# Mutating a minibinder against a Bacteroidales WG repeat-containing protein

The target was a WG repeat-containing protein from Bacteroidales, possibly a single domain of it.

Target sequence: MLFAVEKNGLYGYTNIKGDTVIACIYPLVYTDTISQIGFVADNEGKIRCIDHCGKFLFYVYPYDNGPDYPSDGLFRIMDENGLIGYADTLGHVVITPRFKFGFPSKDGVAKVTNEGVLRIDSTSFDPHECWVSERWYTIRTKP

Starting binder: NKRLRRLRKRLKRLRKAARELDKVLFKEGVEDPEDFAGSGLKKQFRKQRKKIIKEILKIIKKQKR

The two are predicted to dock like this:
Amino acid sequence: MLFAVEKNGLYGYTNIKGDTVIACIYPLVYTDTISQIGFVADNEGKIRCIDHCGKFLFYVYPYDNGPDYPSDGLFRIMDENGLIGYADTLGHVVITPRFKFGFPSKDGVAKVTNEGVLRIDSTSFDPHECWVSERWYTIRTKP
Amino acid sequence: NKRLRRLRKRLKRLRKAARELDKVLFKEGVEDPEDFAGSGLKKQFRKQRKKIIKEILKIIKKQKR
């Protein structure tokens, strides 16, 4: 069990004895207490998933400018190119990043696409961004 | 340091508020808040949080120099 601490404006993690286990190098953390994995922001604002040793595992899909929430026991992850995959809450990659867009897993499936664009929906009083694709399909996220 | 604490506290509060809105949207039958996330209230929360994150990173970058 590791606990978030701040030193000189940066976050790291200590054990219960107060020993530093993960150096204070992160400008922002999303996880207060690490059991197996934690979410932190790097210097570019990208969300990283790290393990209890501070090892980088993958990037996390940013939902509302924070780490994606688990759905169906899975959360969306990303590679350096922004392709979407899925991991479980223990930090195991279930589906390697490969989709351009992908929705949260629900009932053992996820709606995904390999193509499309981010478009502003201007049909409302408050324009918003949405994913537009001509080729959505469903993948199985659980056996 | 005081400014960093205020920005981080505000960021945490805004994310919590946005999540509570998600719960309401789910109760009202919104099937995918990701598609609805561009609505006025969700967009305002997202914009404010993005601005706060950028300011935090800017302050940290200046402290390293």
């Amino acid at each position: 069990m590791l606990f978030a601490v701040e030193k000189n404006g940066l976050y790291g993690y200590t054990n219960i004895k107060g020993d530093t286990v993960i150096a204070c190098i992160y400008p922002l953390v999303y996880t207060d207490t690490i059991s197996q994995i934690g979410f932190v922001a790097d210097n570019e604002g990208k969300i990283r998933c790290i393990d209890h040793c501070g090892k980088f595992l993958f990037y996390v899909y940013p939902y509302d400018n924070g780490p994606d929430y688990p759905s169906d026991g899975l959360f969306r992850i990303m590679d350096e190119n922004g392709l979407i995959g899925y991991a479980d809450t223990l930090g195991h990659v279930v589906i390697t990043p490969r989709f351009k867009f992908g929705f949260p897993s629900k009932d053992g499936v996820a709606k995904v696409t390999n193509e499309g664009v981010l478009r502003i929906d201007s049909t409302s009083f408050d324009p918003h961004e949405c994913w537009v694709s001509e080729r959505w399909y469903t993948i199985r996220t659980k056996p | 340091n005081k400014r960093l604490r205020r920005l981080r506290k505000r960021l945490k509060r805004l994310r919590k508020a946005a999540r509570e809105l998600d719960k309401v949207l789910f109760k009202e039958g919104v099937e995918d808040p990701e598609d609805f996330a561009g609505s006025g209230l969700k967009k305002q929360f997202r914009k404010q949080r993005k601005k706060i994150i950028k300011e935090i990173l800017k302050i940290i970058k200046k402290q390293k120099r």

All structures, and every gain or loss in binding, were computed rather than measured.

## 1. R8K and K42R

This variant ranked worse than the starting design, which remained the incumbent. In the binder's first helix, K8 kept arginine's salt bridge to target E6 and backbone hydrogen bond to G9, but traded a bond to the P27 backbone for one to Y11. In the second helix, R42 kept the salt bridge to target D64 and added a hydrogen bond to Y63. These contacts did not explain the decline.

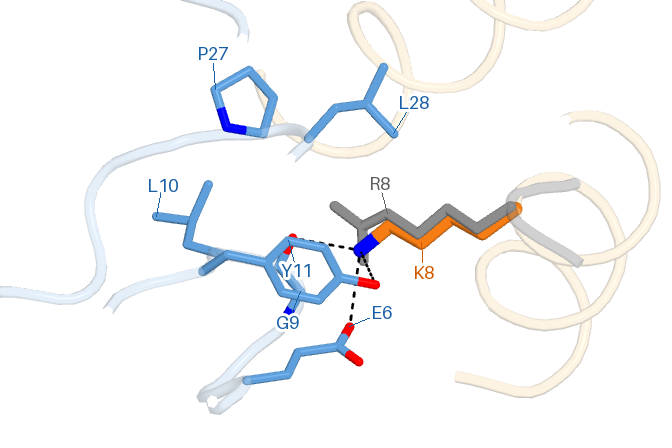
R8K near target E6, G9, Y11 and P27, with the old side chain gray, the new one orange and target residues blue. Each close-up shows one of several predicted models, with close polar atoms joined by dashes; the text goes by what most predictions agree on, which may be fewer bonds.

## 2. R8K

On its own, R8K left predicted affinity about unchanged and was not kept. Lysine still engaged target E6, G9 and Y11, so the lost bond to P27 seemed dispensable. The previous decline therefore probably came from K42R or the pairing.

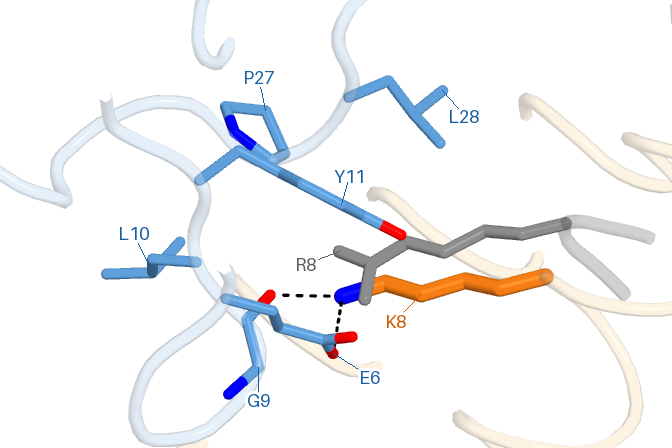
R8K among target E6, G9, Y11 and P27.

## 3. D22N, P33R and I53Q

The variant ranked far worse and could not be placed reliably on the target. Binder D22 had hydrogen-bonded to and packed against target Y63, while P33 in the connecting loop and I53 in the second helix had only grazed the surface. Without a trustworthy structure, no single mutation could be blamed.

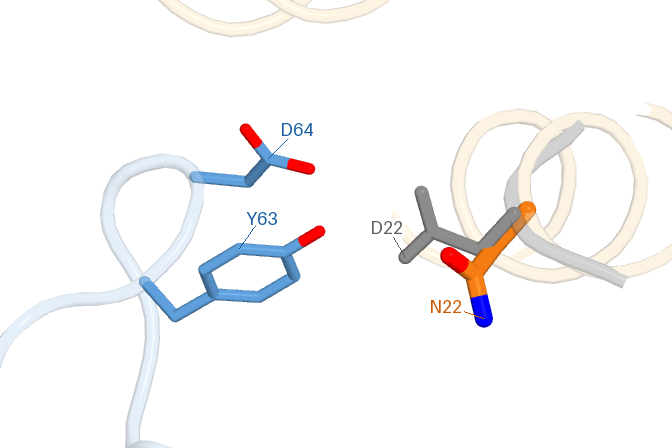
D22N beside target Y63 and D64, with the variant laid onto the earlier design's pose.

## 4. A18S

Predicted affinity rose with A18S, and this variant became the incumbent. Alanine, in the first helix, had scarcely reached target D64, whereas serine hydrogen-bonded to it. Binder R15 also gained bonds to the backbone of target Y63 and D64. A small hydroxyl suits a nearby carboxylate, and it plausibly helped settle the helix against this target loop.

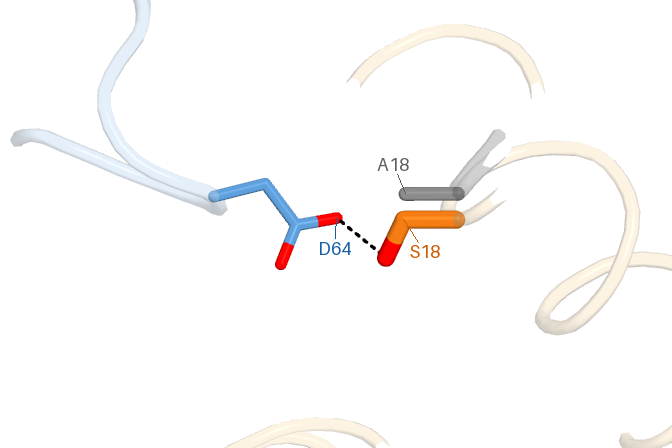
A18S next to target D64.

## 5. G40E, K43R and I59V

With these second-helix mutations, the binder was predicted to bind more weakly. E40 kept glycine's backbone bond to target D126 but brought a like charge close to it. R43 exchanged a salt bridge with target E129 for packing there and a bond to the P127 backbone, and position 59 made no lasting contact either way. Binder R15 and R49 also lost hydrogen bonds, leaving the cause unresolved.

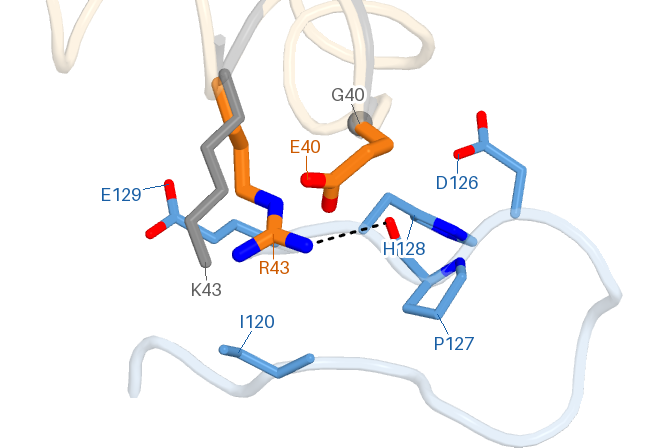
G40E and K43R near target D126, P127 and E129.

## 6. E34R and I60L

Predicted affinity fell, so the incumbent stayed. In the binder's loop, E34 had formed a salt bridge with target R76 and a hydrogen bond with Y61. Arginine lost both and lay against target Y63, Y69 and P104 instead. L60 preserved the packing on target L10 and P27, making the charge reversal the likelier, though unproven, cause.

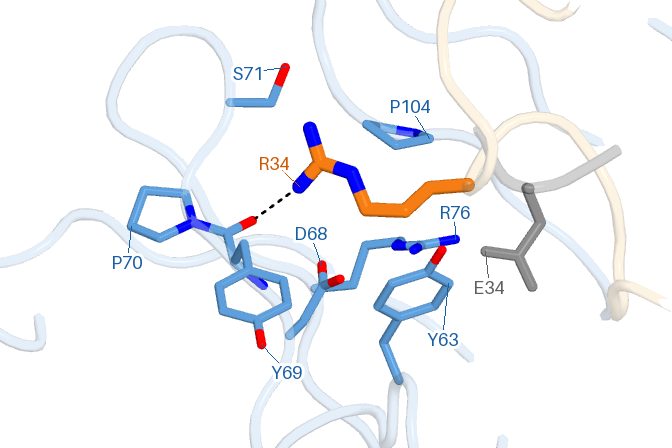
E34R among target Y63, Y69, R76 and P104.

## 7. G38D, R46Q and I60M

This combination ranked far worse and yielded no dependable model of the complex. Previously, binder G38 had bonded backbone to backbone with target E129, R46 had formed a salt bridge with E129, and I60 had rested on L10 and P27. Adding one negative charge and removing a positive one near an acidic residue may have hurt, but neither change was tested alone.

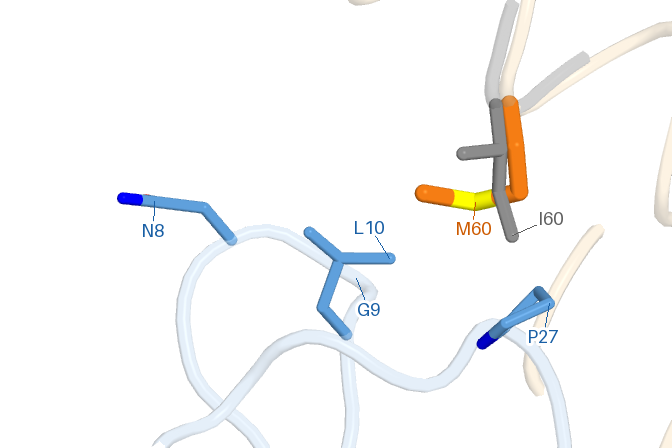
I60M near target L10 and P27.

## 8. N1A, D35E and G40V

The variant ranked worse and was dropped. Binder position 1 had no steady partner before or after, and the longer E35 packed on target F103, which aspartate had only brushed. V40 lost glycine's backbone bond to target D126, and binder R15 lost its bond to target Y69. Those losses may have outweighed the added packing.

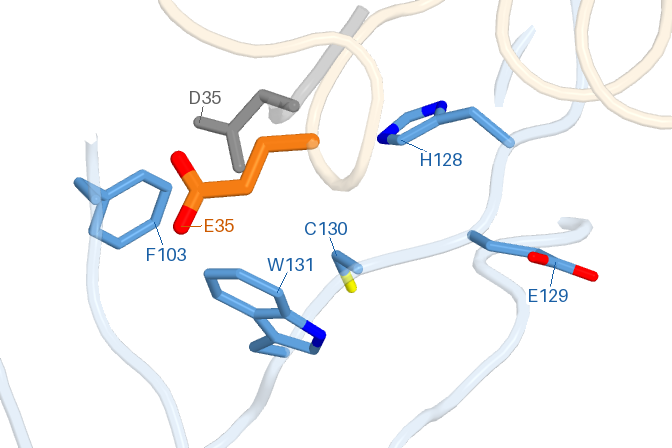
D35E beside target F103, H128 and W131.

## 9. D35N, G40E and R49I

This variant was predicted to bind more tightly and became the incumbent. N35 moved from the edge of target F103 toward H128 and E129, and E40 sat near the like charge of D126 without the former backbone bond. I49 gave up arginine's polar contacts with target D64 and N65 but still packed on N65. The binder shifted, bringing its R46 and K50 onto N65 too.

The new seating may explain the gain, which no single mutation could claim. G40E had now appeared in both a better and a worse variant, so its charge alone did not decide the outcome.

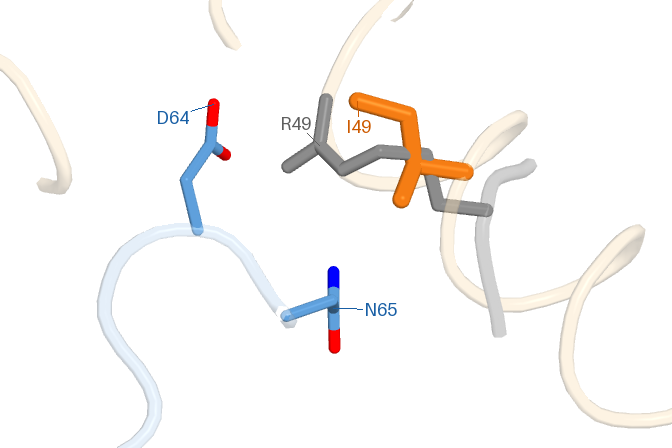
R49I beside target D64 and N65.

## 10. K43R

K43R ranked about level with the incumbent and was not adopted. Lysine had hardly touched target D126 and P127, while arginine formed a salt bridge with D126, bonded to the P127 backbone and packed on H128. The extra contacts brought no evident benefit, perhaps because water competes well for exposed charges.

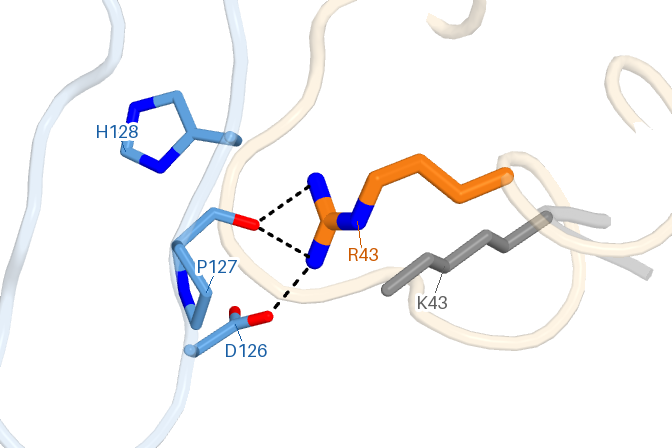
K43R against target D126, P127 and H128.

## 11. I56Y

Predicted affinity fell sharply. Isoleucine, in the second helix, had only skimmed target P27, whereas tyrosine bonded to its backbone and packed on P27 and L28. However, binder R8 lost its links to target E6, G9 and P27 and moved toward L28 and V29. The bulky ring apparently displaced a more valuable interaction.

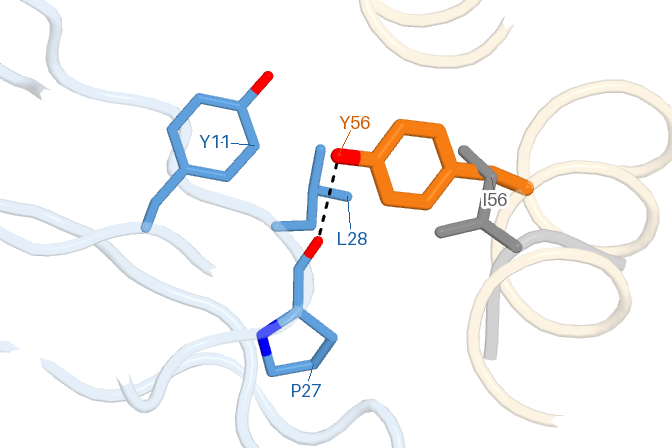
I56Y near target Y11, P27 and L28.

## 12. E40D

E40D made little difference to predicted affinity, and E40 stayed. Both acids sat close to target D126, so shortening the side chain left the charge mismatch in place.

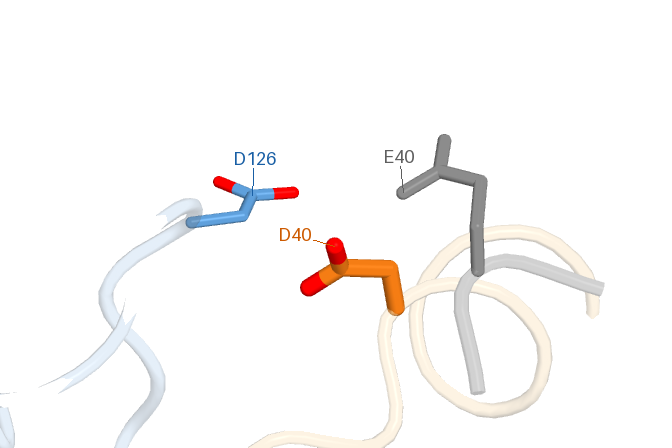
E40D next to target D126.

## 13. R15E

The binder was predicted to bind far more weakly with R15E. Arginine had packed on target G66, but glutamate only grazed Y30. Binder S18 and D22 lost their bonds to target D64 and Y63, despite new bonds from R19 and D22 to target Y69. A negative charge near the loop carrying D64 probably unsettled this stretch of the first helix.

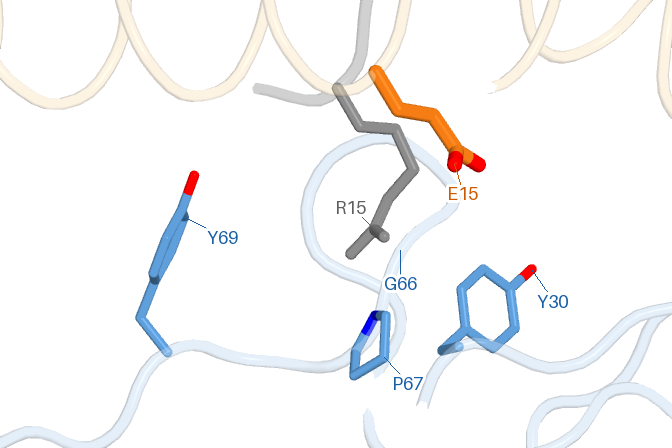
R15E among target Y30, G66, P67 and Y69.

## 14. S39R, R46I and Q63S

This variant ranked worse. Binder positions 39 and 63 made marginal contact at most, and I46 retained arginine's packing on target D64 and backbone bond to N65. Yet the binder shifted, and its S18 and D22 lost their bonds to target D64 and Y63, as they had with R15E. That shared loss suggested these bonds mattered.

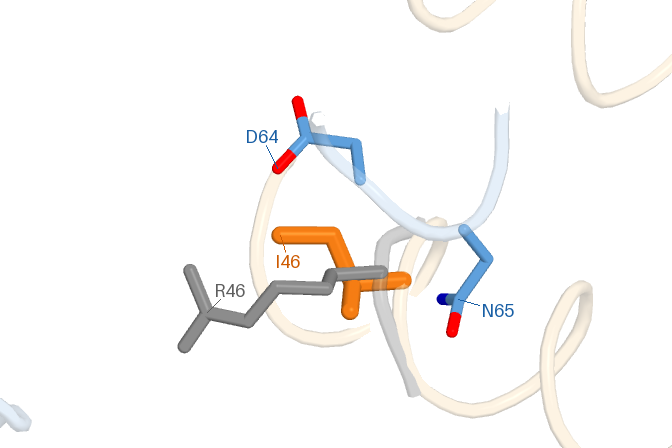
R46I beside target D64 and N65.

## 15. L4Q, I49M and L57R

Predicted affinity dropped steeply. Q4 added a bond to the backbone of target G9, and M49 extended its packing from N65 to D64. R57 abandoned leucine's nonpolar contact with target P27 to bond with the D42 backbone. As with I56Y, binder R8 lost its links to target E6, G9 and P27, a plausible cause that could not be traced to one mutation.

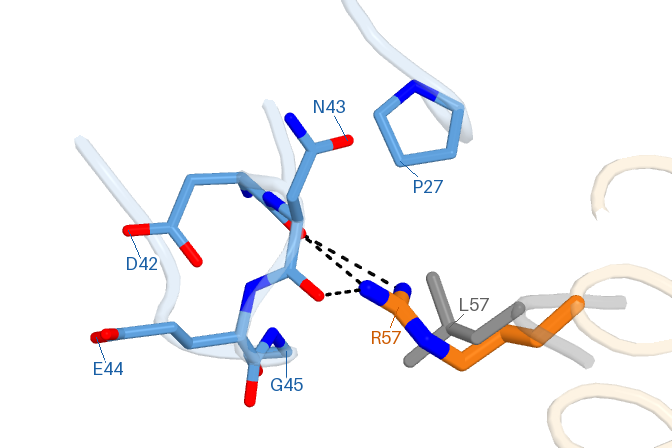
L57R near target P27 and D42.

## 16. A37P

The ranking was essentially unchanged, and A37P was not kept. Both residues packed on target H128, so the binder's loop seemed to tolerate proline's rigidity without profiting from it.

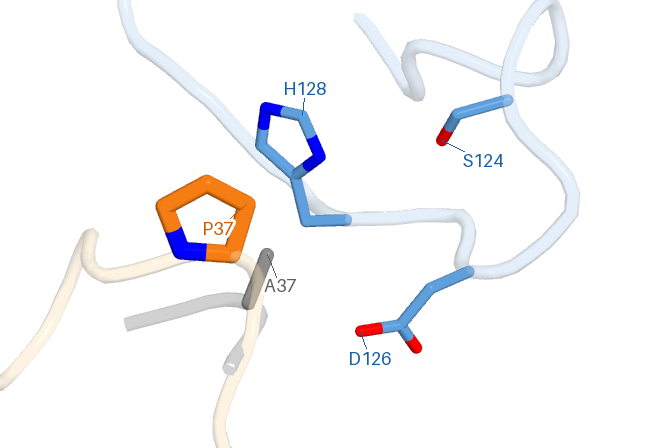
A37P beside target D126 and H128.

## 17. E34N and K43R

The pair ranked better and became the incumbent. N34 kept glutamate's packing on target Y63 and bond to the D64 backbone, adding bonds to Y61 and the P62 backbone. R43 formed a salt bridge with target D126 and packed on H128. Since K43R alone had been neutral on the same incumbent, the gain probably came from E34N or the combination. Asparagine can both donate and accept hydrogen bonds, and brings no negative charge toward D64.

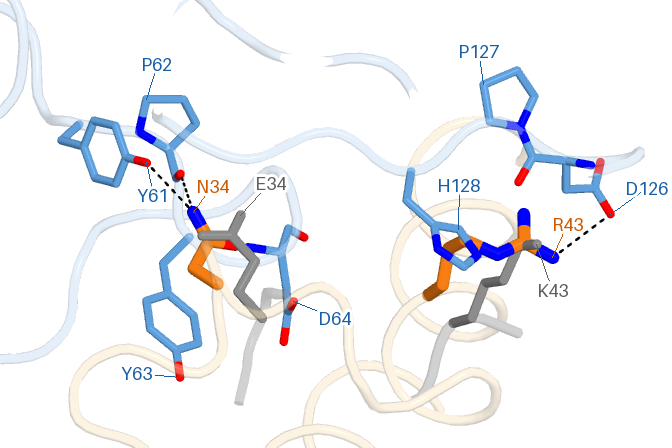
E34N and K43R near target Y61, P62, Y63, D64, D126 and H128.

## What the predictions favored

The best design carried A18S, E34N, D35N, G40E, K43R and R49I. It ranked far better than the start, and its interface was modelled with confidence.

Final binder: NKRLRRLRKRLKRLRKASRELDKVLFKEGVEDPNNFAGSELKRQFRKQIKKIIKEILKIIKKQKR

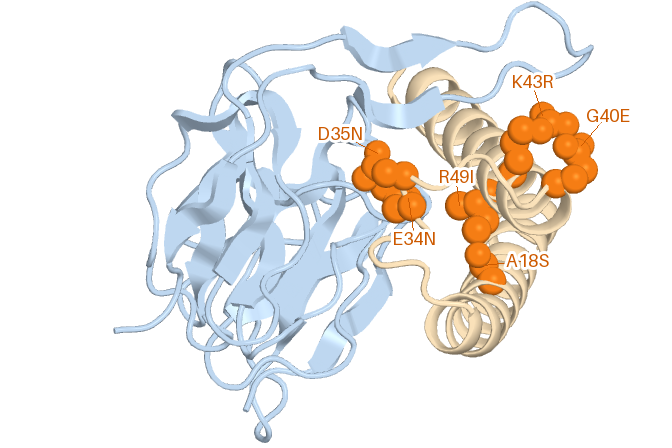
The final complex, with the target pale blue, the binder pale orange and the side chains that differ from the start as orange spheres.

The predictions favored a binder that held the target loop from Y61 to Y69 with well-placed polar groups: arginine at binder position 15, a small hydroxyl at 18, D22 against target Y63, and a neutral amide at 34. Binder K42 paired with target D64, while positions 46, 49, 50 and 53 packed along D64 and N65. Binder N35 and R43 reached target W131 and D126, respectively, though their individual value was uncertain.

At the other end, the models favored a positive side chain at binder position 8, facing target E6, with nonpolar L11, L57 and I60 covering target L28, P27 and L10. They argued against an acid at 15, a bulky ring at 56 and, less certainly, arginine at 34, 42 or 57. New contacts did not pay off when R8 was pulled from its site or when S18 and D22 lost their hold on the target.